Student: The target is the WSC domain of human Kremen protein 1: MPGNLGCYKDHGNPPPLTGTSKTSNKLTIQTCISFCRSQRFKFAGMESGYACFCGNNPDYWKYGEAASTECNSVCFGDHTQPCGGDGRIILFDTL

The starting binder is a nanobody, numbered sequentially along its chain: EVKLVESGGGLVQPGGSLRLSCAASGRVSPFNIYGWYRQTPGKQRDLVAGIDNSQSTNYGDSVKGRFTISRDNTKNTVYLQMNSLKPEDTAVYYCAAITFSPRRRLISTYWGQGTQVTVSS

Modelled complex:
Amino acid sequence: MPGNLGCYKDHGNPPPLTGTSKTSNKLTIQTCISFCRSQRFKFAGMESGYACFCGNNPDYWKYGEAASTECNSVCFGDHTQPCGGDGRIILFDTL
Amino acid sequence: EVKLVESGGGLVQPGGSLRLSCAASGRVSPFNIYGWYRQTPGKQRDLVAGIDNSQSTNYGDSVKGRFTISRDNTKNTVYLQMNSLKPEDTAVYYCAAITFSPRRRLISTYWGQGTQVTVSS
Repeated sequence: MPGNLGCYKDHGNPPPLTGTSKTSNKLTIQTCISFCRSQRFKFAGMESGYACFCGNNPDYWKYGEAASTECNSVCFGDHTQPCGGDGRIILFDTL
Repeated sequence: EVKLVESGGGLVQPGGSLRLSCAASGRVSPFNIYGWYRQTPGKQRDLVAGIDNSQSTNYGDSVKGRFTISRDNTKNTVYLQMNSLKPEDTAVYYCAAITFSPRRRLISTYWGQGTQVTVSS
């Protein structure tokens, strides 16, 4: 997918993206990206199918890469899309 | 210290109905999201349905129109009404309860132990 920056480990506190966040039962890749862009953040990250994180910190590699298959929990708003996993954040550029 | 207990599983004939319940106990804030998942041997857990604290729902394509998720916040309980059951619905069904702590930016997911649903003639 365009803008996909990969799957990364997220050990929780602090999360890789430290801006704003939300949970949504209708979360999709597009809705998280749009939310983060509307808040003027450069990056969007999704976890567990329902969590959207936004931030500007480009230092996401510090959290360790994970296999793309670890980010395949489906998005609650579209069960055909990957929205991260348990302790796994899938990152996208919001541009 | 959160405990989820599923109940309501069992053996049922094709076309039948079951109602699953998942009661949460322990020291909890209201959960942001409940989910029902199911798993067959050798496969990953699949999301069946989800419901948030605003009563918005989502369903997998194979269960839309047949299954209904609901929640009773006064009892900290989530339900899955399963109608028109098919052999393909045979699985262990798990409930999940999810909290999000915005201040700590922390997601916590709690799982039940599962309840067996078997749809067979």

Tutor: All structures and changes in binding here are predictions, not measurements.

Student: The first candidate swaps binder residues I107→P and T109→R. I107 rests against target E47, Y50, A51 and F53, while T109 has no steady contact. Would binding be unaffected?

Tutor: Yes, essentially, in the prediction. P107 keeps only target Y50 and A51, while R109 forms a salt bridge with target D86, perhaps offsetting the loss. The starting design remains the template, the best so far, on which each candidate is built.

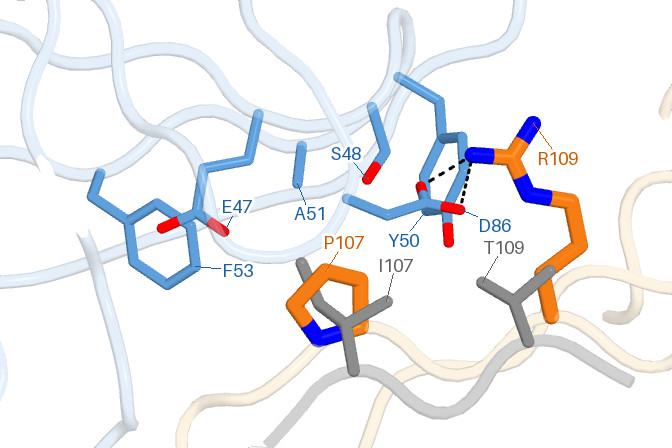
I107→P and T109→R by target E47, Y50, F53 and D86, with old side chains gray, new ones orange and target residues blue. The close-ups each come from a single predicted structure, whose polar contacts are dashed; the text counts only contacts that most of the models share.

Student: Binder R105 lies against target P15, T18 and F53 and hydrogen-bonds to the backbone of target G19. After R105→A with T109→R, how well does the nanobody bind?

Tutor: Far less well, by prediction, and it cannot be placed reliably on the target. Since R109 is tolerated in the first candidate, losing arginine's long reach at 105 is the likelier cause, though neither swap is isolated.

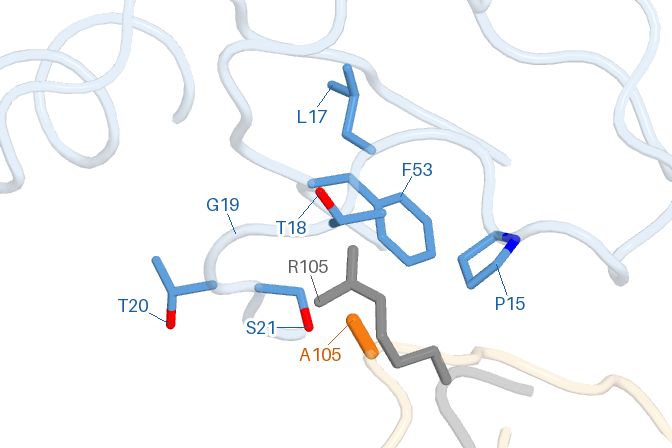
R105→A near target P15, T18, G19 and F53.

Student: Is I107→P alone, replacing the isoleucine against target E47, Y50, A51 and F53, worse than the template?

Tutor: No, predicted binding is comparable. Proline loses target E47 but keeps the other three, so its compact nonpolar ring seems to cover this aromatic patch adequately.

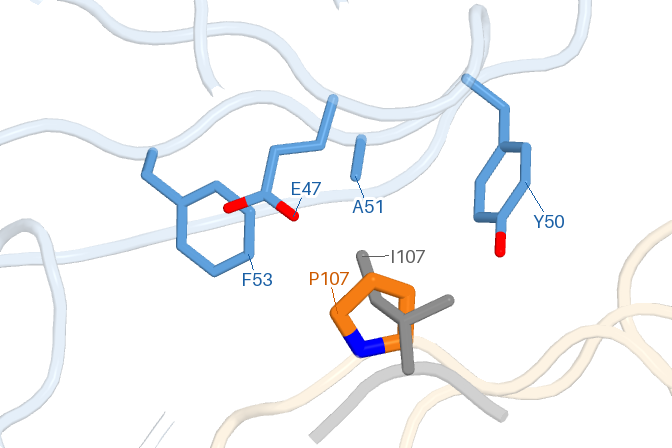
I107→P beside target E47, Y50, A51 and F53.

Student: Binder N32 has no steady partner, while N58 hydrogen-bonds to target N25 and H79 and leans on F76. Would N32→D with N58→T leave binding unaffected?

Tutor: Yes, computed binding hardly moves. D32 also finds no partner. T58 loses target N25, keeps H79 and F76, and adds a bond to F76's backbone. The backbone of binder Y59 also bonds to target H79, so the gains may balance the losses.

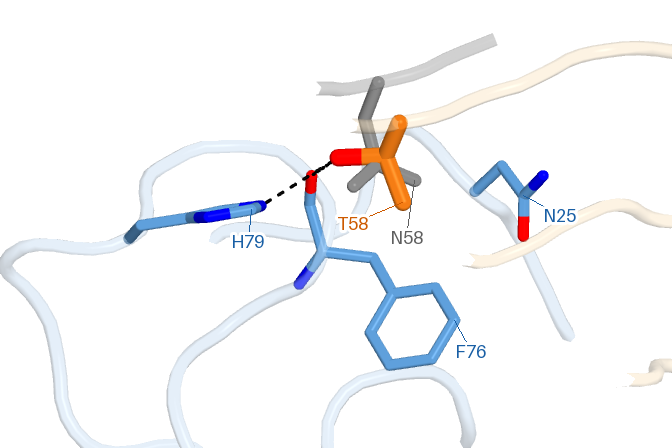
N58→T among target N25, F76 and H79.

Student: Binder D52 touches target N25, and I107 covers the patch around target Y50. How is binding after D52→V and I107→M?

Tutor: It is predicted to be far weaker, with no dependable pose. Valine may suit the polar target N25 poorly, or flexible methionine may fit the patch badly, but there are no contacts to decide between them.

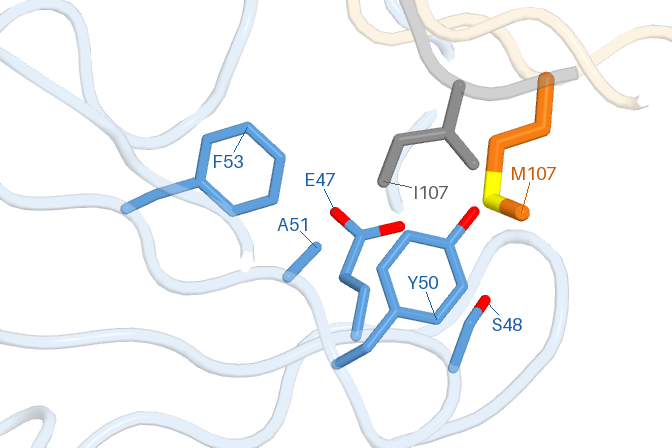
I107→M near target E47, Y50, A51 and F53.

Student: Binder T57 only grazes target N25. Is T57→A worse than the template?

Tutor: No, they are modelled as comparable. Alanine grazes the same residue, suggesting that threonine's hydroxyl and methyl groups add little here.

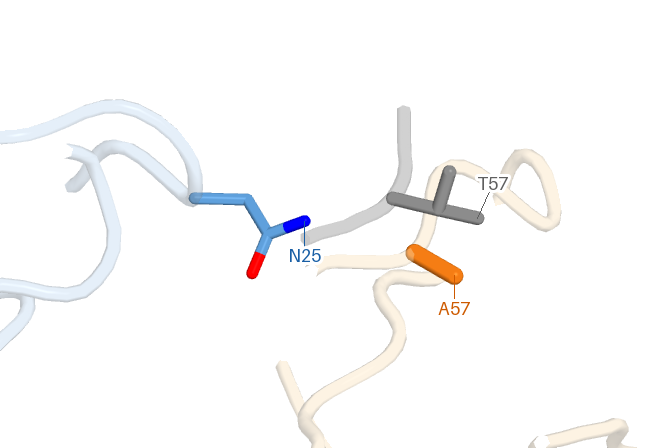
T57→A beside target N25.

Student: Binder S56 bonds through its backbone to target N25, and N58 engages target N25, F76 and H79. Is it true that S56→Q with N58→T leaves binding unaffected?

Tutor: Yes, essentially, as predicted. Q56 merely brushes target N25, while T58 bonds to target H79 and the F76 backbone. New bonds from binder Y59 to target H79 and binder R105 to the target T20 backbone may compensate.

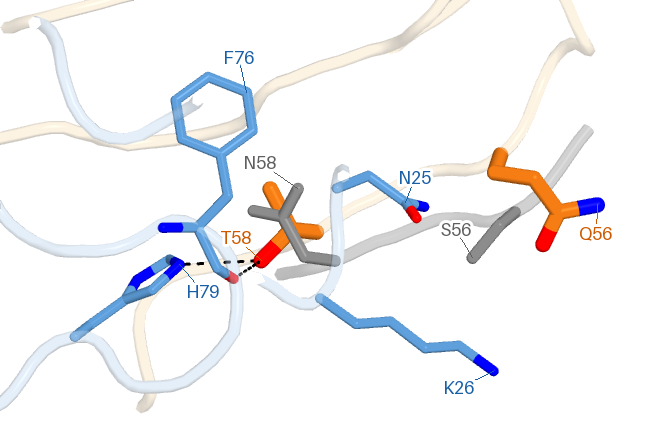
S56→Q and N58→T by target N25, K26, F76 and H79.

Student: How well does the nanobody bind after I107→H, at the position lying against target E47, Y50, A51 and F53?

Tutor: Better than before, the prediction says, and this becomes the template. H107 still sits against target Y50, A51 and F53 but also hydrogen-bonds to E47 and Y50. A flat ring with polar nitrogens plausibly suits an aromatic patch with a polar edge.

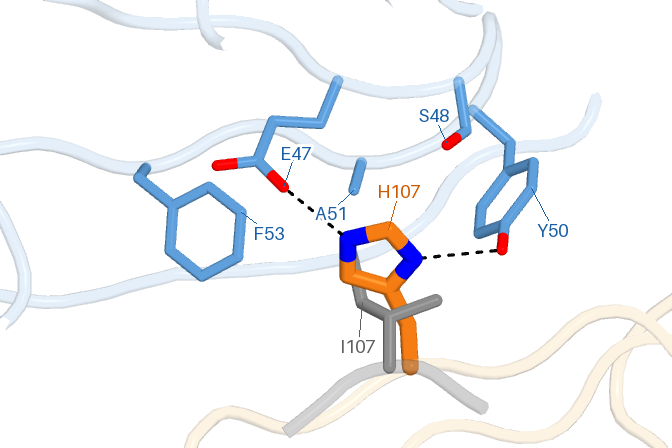
I107→H among target E47, Y50, A51 and F53.

Student: Binder N58 now bonds to both side chain and backbone of target N25, besides engaging H79 and F76. Is N58→T alone worse than this template?

Tutor: Yes, predicted binding is far worse. T58 bonds to target H79 and the F76 backbone but loses both bonds to N25, and binder I33 leaves target N25 and F76. Threonine seems too short to bridge the site. Its earlier tolerance may reflect the accompanying swaps, or a template less reliant on target N25.

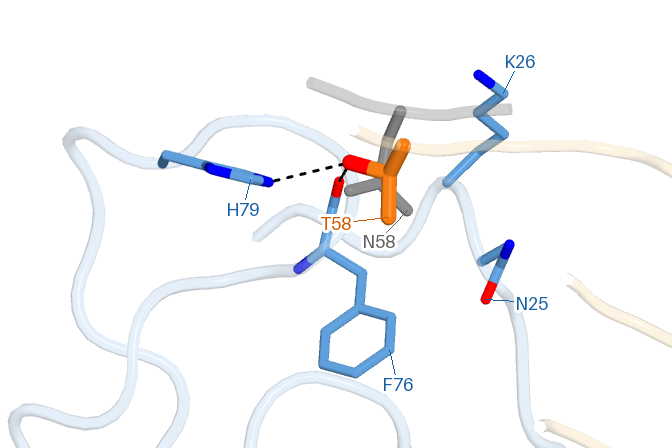
N58→T near target N25, K26, F76 and H79.

Student: Binder N53 has no steady contact, and F100 lies along target S21, K22 and T23. How is binding after N53→I and F100→D?

Tutor: It is expected to improve, and both swaps join the template. D100 hydrogen-bonds to target T23, while I53 finds no steady partner and binder H107 loses its bond to target E47. Aspartate may suit that polar strand better than phenylalanine, but neither swap can take the credit alone.

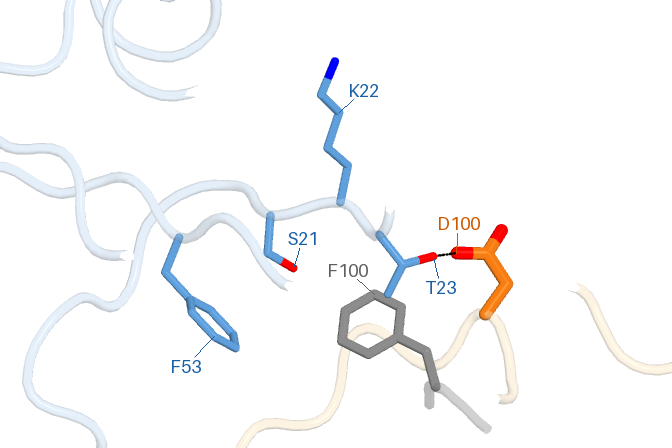
F100→D by target S21, K22, T23 and F53.

Student: Binder D100 bonds to target T23, and R105 now has no stable contact. Would D100→W with R105→A leave binding unaffected?

Tutor: No, computed binding drops sharply, and the pose is too uncertain to read. Bulky tryptophan may be a poor replacement for a small hydrogen-bond acceptor, though the alanine could contribute too.

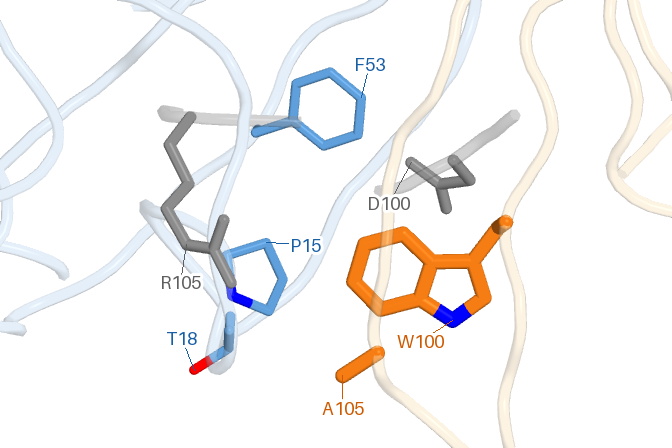
D100→W and R105→A with target P15, T18 and F53, the old binder overlaid on the new pose.

Student: Neither binder R105 nor L106 steadily touches the target. Is R105→A with L106→R worse than the template?

Tutor: No, they are comparable in the prediction. A105 skims target D10 and E47, and R106 has no steady partner. Binder R103 gains contacts with target P15, L17 and F53, so the loop seems able to rearrange. This points toward W100 as the previous candidate's trouble.

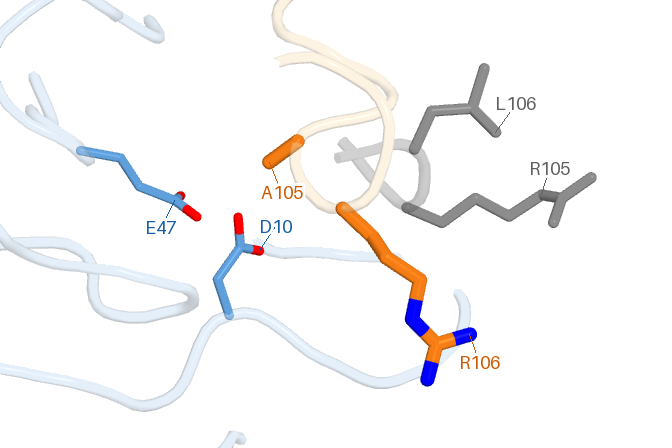
R105→A and L106→R with target D10 and E47, the old binder overlaid on the new pose.

Student: Binder I51 grazes target N25. Binder R104 forms a salt bridge with target D10, touches P15 and F53, and bonds to L17's backbone. How is binding after I51→T and R104→L?

Tutor: Slightly better, as modelled, and both enter the template. T51 still only grazes target N25, and L104 holds no steady contact, so local contacts don't explain it. The gain may come from new hydrogen bonds elsewhere: binder S56 to target N25, and binder N58 and R103 to the backbones of target F76 and G19, respectively.

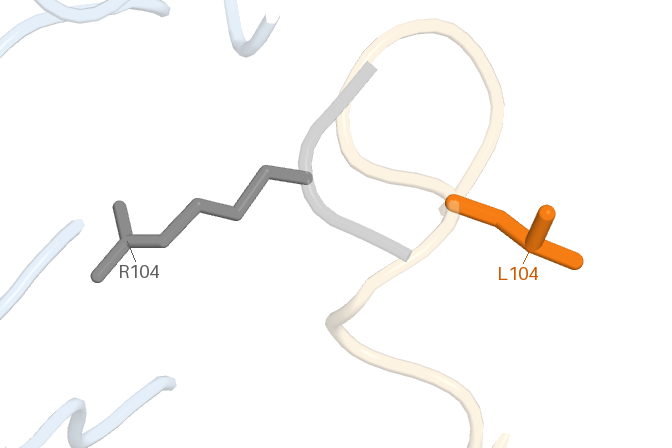
R104→L with the old binder overlaid on the new pose and no target residue near enough to draw.

Student: Binder N58 bonds to target N25, F76 and H79, while L106 has no steady partner. Would N58→T with L106→R leave binding unaffected?

Tutor: Yes, predicted binding is about the same, though the pose shifts. T58 again loses target N25, but the backbone of binder T51 picks it up, and R106 bonds to the target G12 backbone. These may cushion a swap that is costly alone on an earlier template.

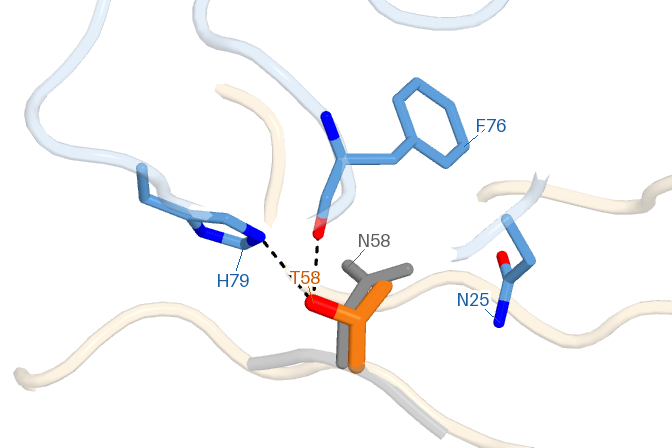
N58→T beside target N25, F76 and H79.

Student: In this template, neither binder R105 nor H107 keeps a steady contact. How well does it bind after R105→A and H107→P?

Tutor: About as well as before, by prediction. Neither replacement engages the target, while binder R103 trades target G19 for D10, P15 and P16. Histidine's earlier advantage seems to depend on how the loop sits.

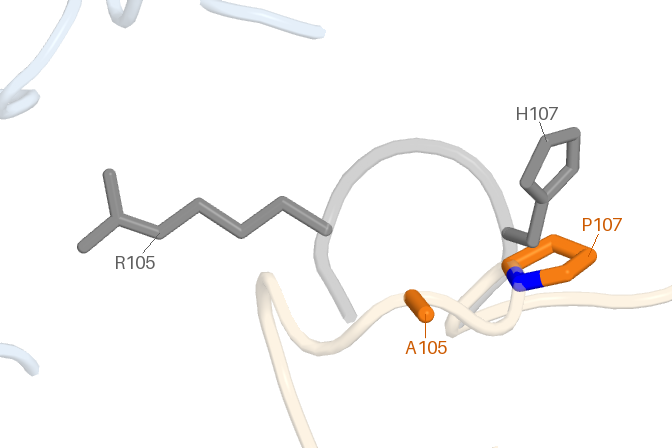
R105→A and H107→P with the old binder overlaid on the new pose and no target residue near enough to draw.

Student: Binder T57 bonds through its backbone to target K26, and R105 remains unengaged. Is T57→A with R105→A worse than the template?

Tutor: No, computed binding is comparable. A57 loses that bond and only brushes target N25, and A105 stays unengaged. New contacts from binder N32, I98 and T99 to target T23 may make up for this and other lost bonds.

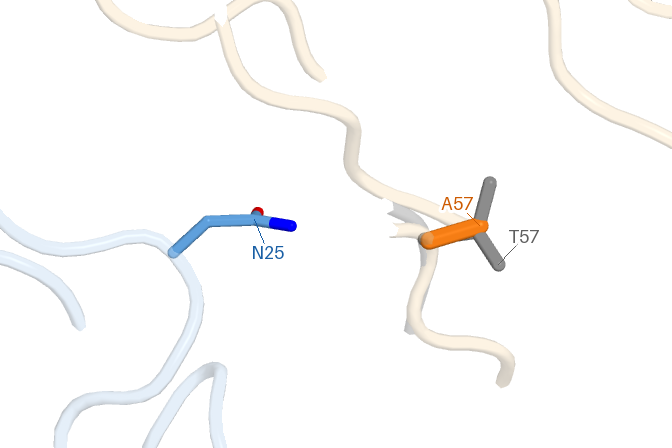
T57→A near target N25.

Student: Binder T51 lightly touches target N25. Is it true that reverting it, T51→I, leaves binding unaffected?

Tutor: Yes, essentially, in the prediction. Isoleucine makes the same light touch, although the bonds recently gained by binder S56 and N58 disappear. Neither those bonds nor the choice at 51 appears decisive, and the template keeps T51.

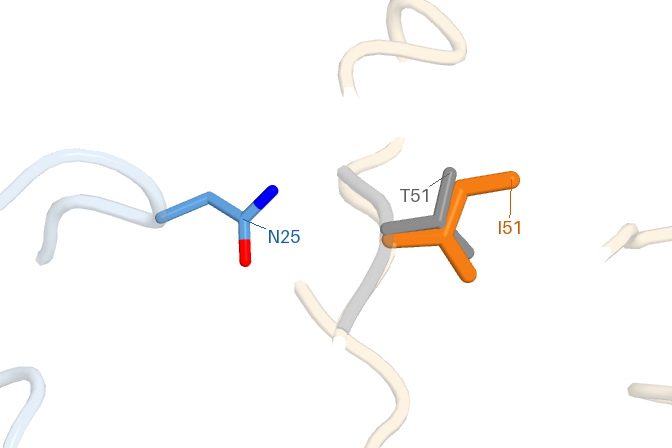
T51→I beside target N25.

Student: Which design is best overall?

Tutor: The one carrying I51→T, N53→I, F100→D, R104→L and I107→H. It has a confidently modelled interface and is predicted to bind far better than the start: EVKLVESGGGLVQPGGSLRLSCAASGRVSPFNIYGWYRQTPGKQRDLVAGTDISQSTNYGDSVKGRFTISRDNTKNTVYLQMNSLKPEDTAVYYCAAITDSPRLRLHSTYWGQGTQVTVSS

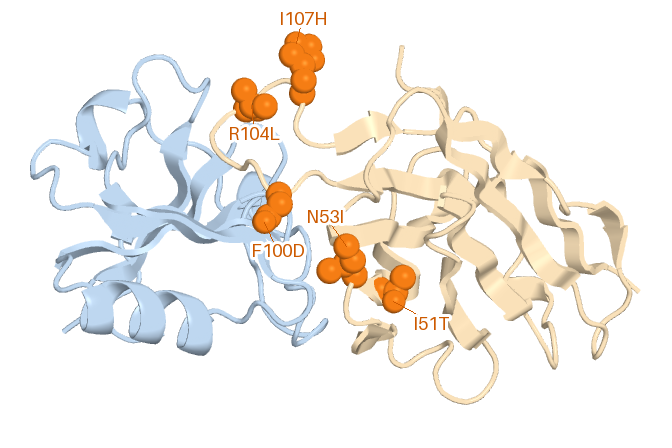
The whole final complex, with the target pale blue, the binder pale orange and side chains that differ from the start as orange spheres.

Student: What does this target want from a binder?

Tutor: The predictions favor a hydrogen-bond network around target N25 and H79, flanked by nonpolar packing. Asparagine at binder 58 bridges target N25, F76 and H79. Binder D52 and S56 also meet target N25, while the backbones of binder T57 and G60 bond to target K26 and H79. Aliphatic binder residues I33, L47 and I98 surround target F76.

In the binder's CDR3 loop, S108 and T109 offer hydrogen bonds to target Y50, P102 rests on target F53, and R103 reaches the target G19 backbone. Histidine at 107 and, together with I53, aspartate at 100 bring predicted gains, though none holds a steady contact in the final model.

The predictions argue against shortening binder N58 to threonine without compensation, and against the pairs D52→V with I107→M, D100→W with R105→A, and R105→A with T109→R while R105 grips the target. They favor judging each swap on its own template, since a residue that engages the target in one can sit idle in another.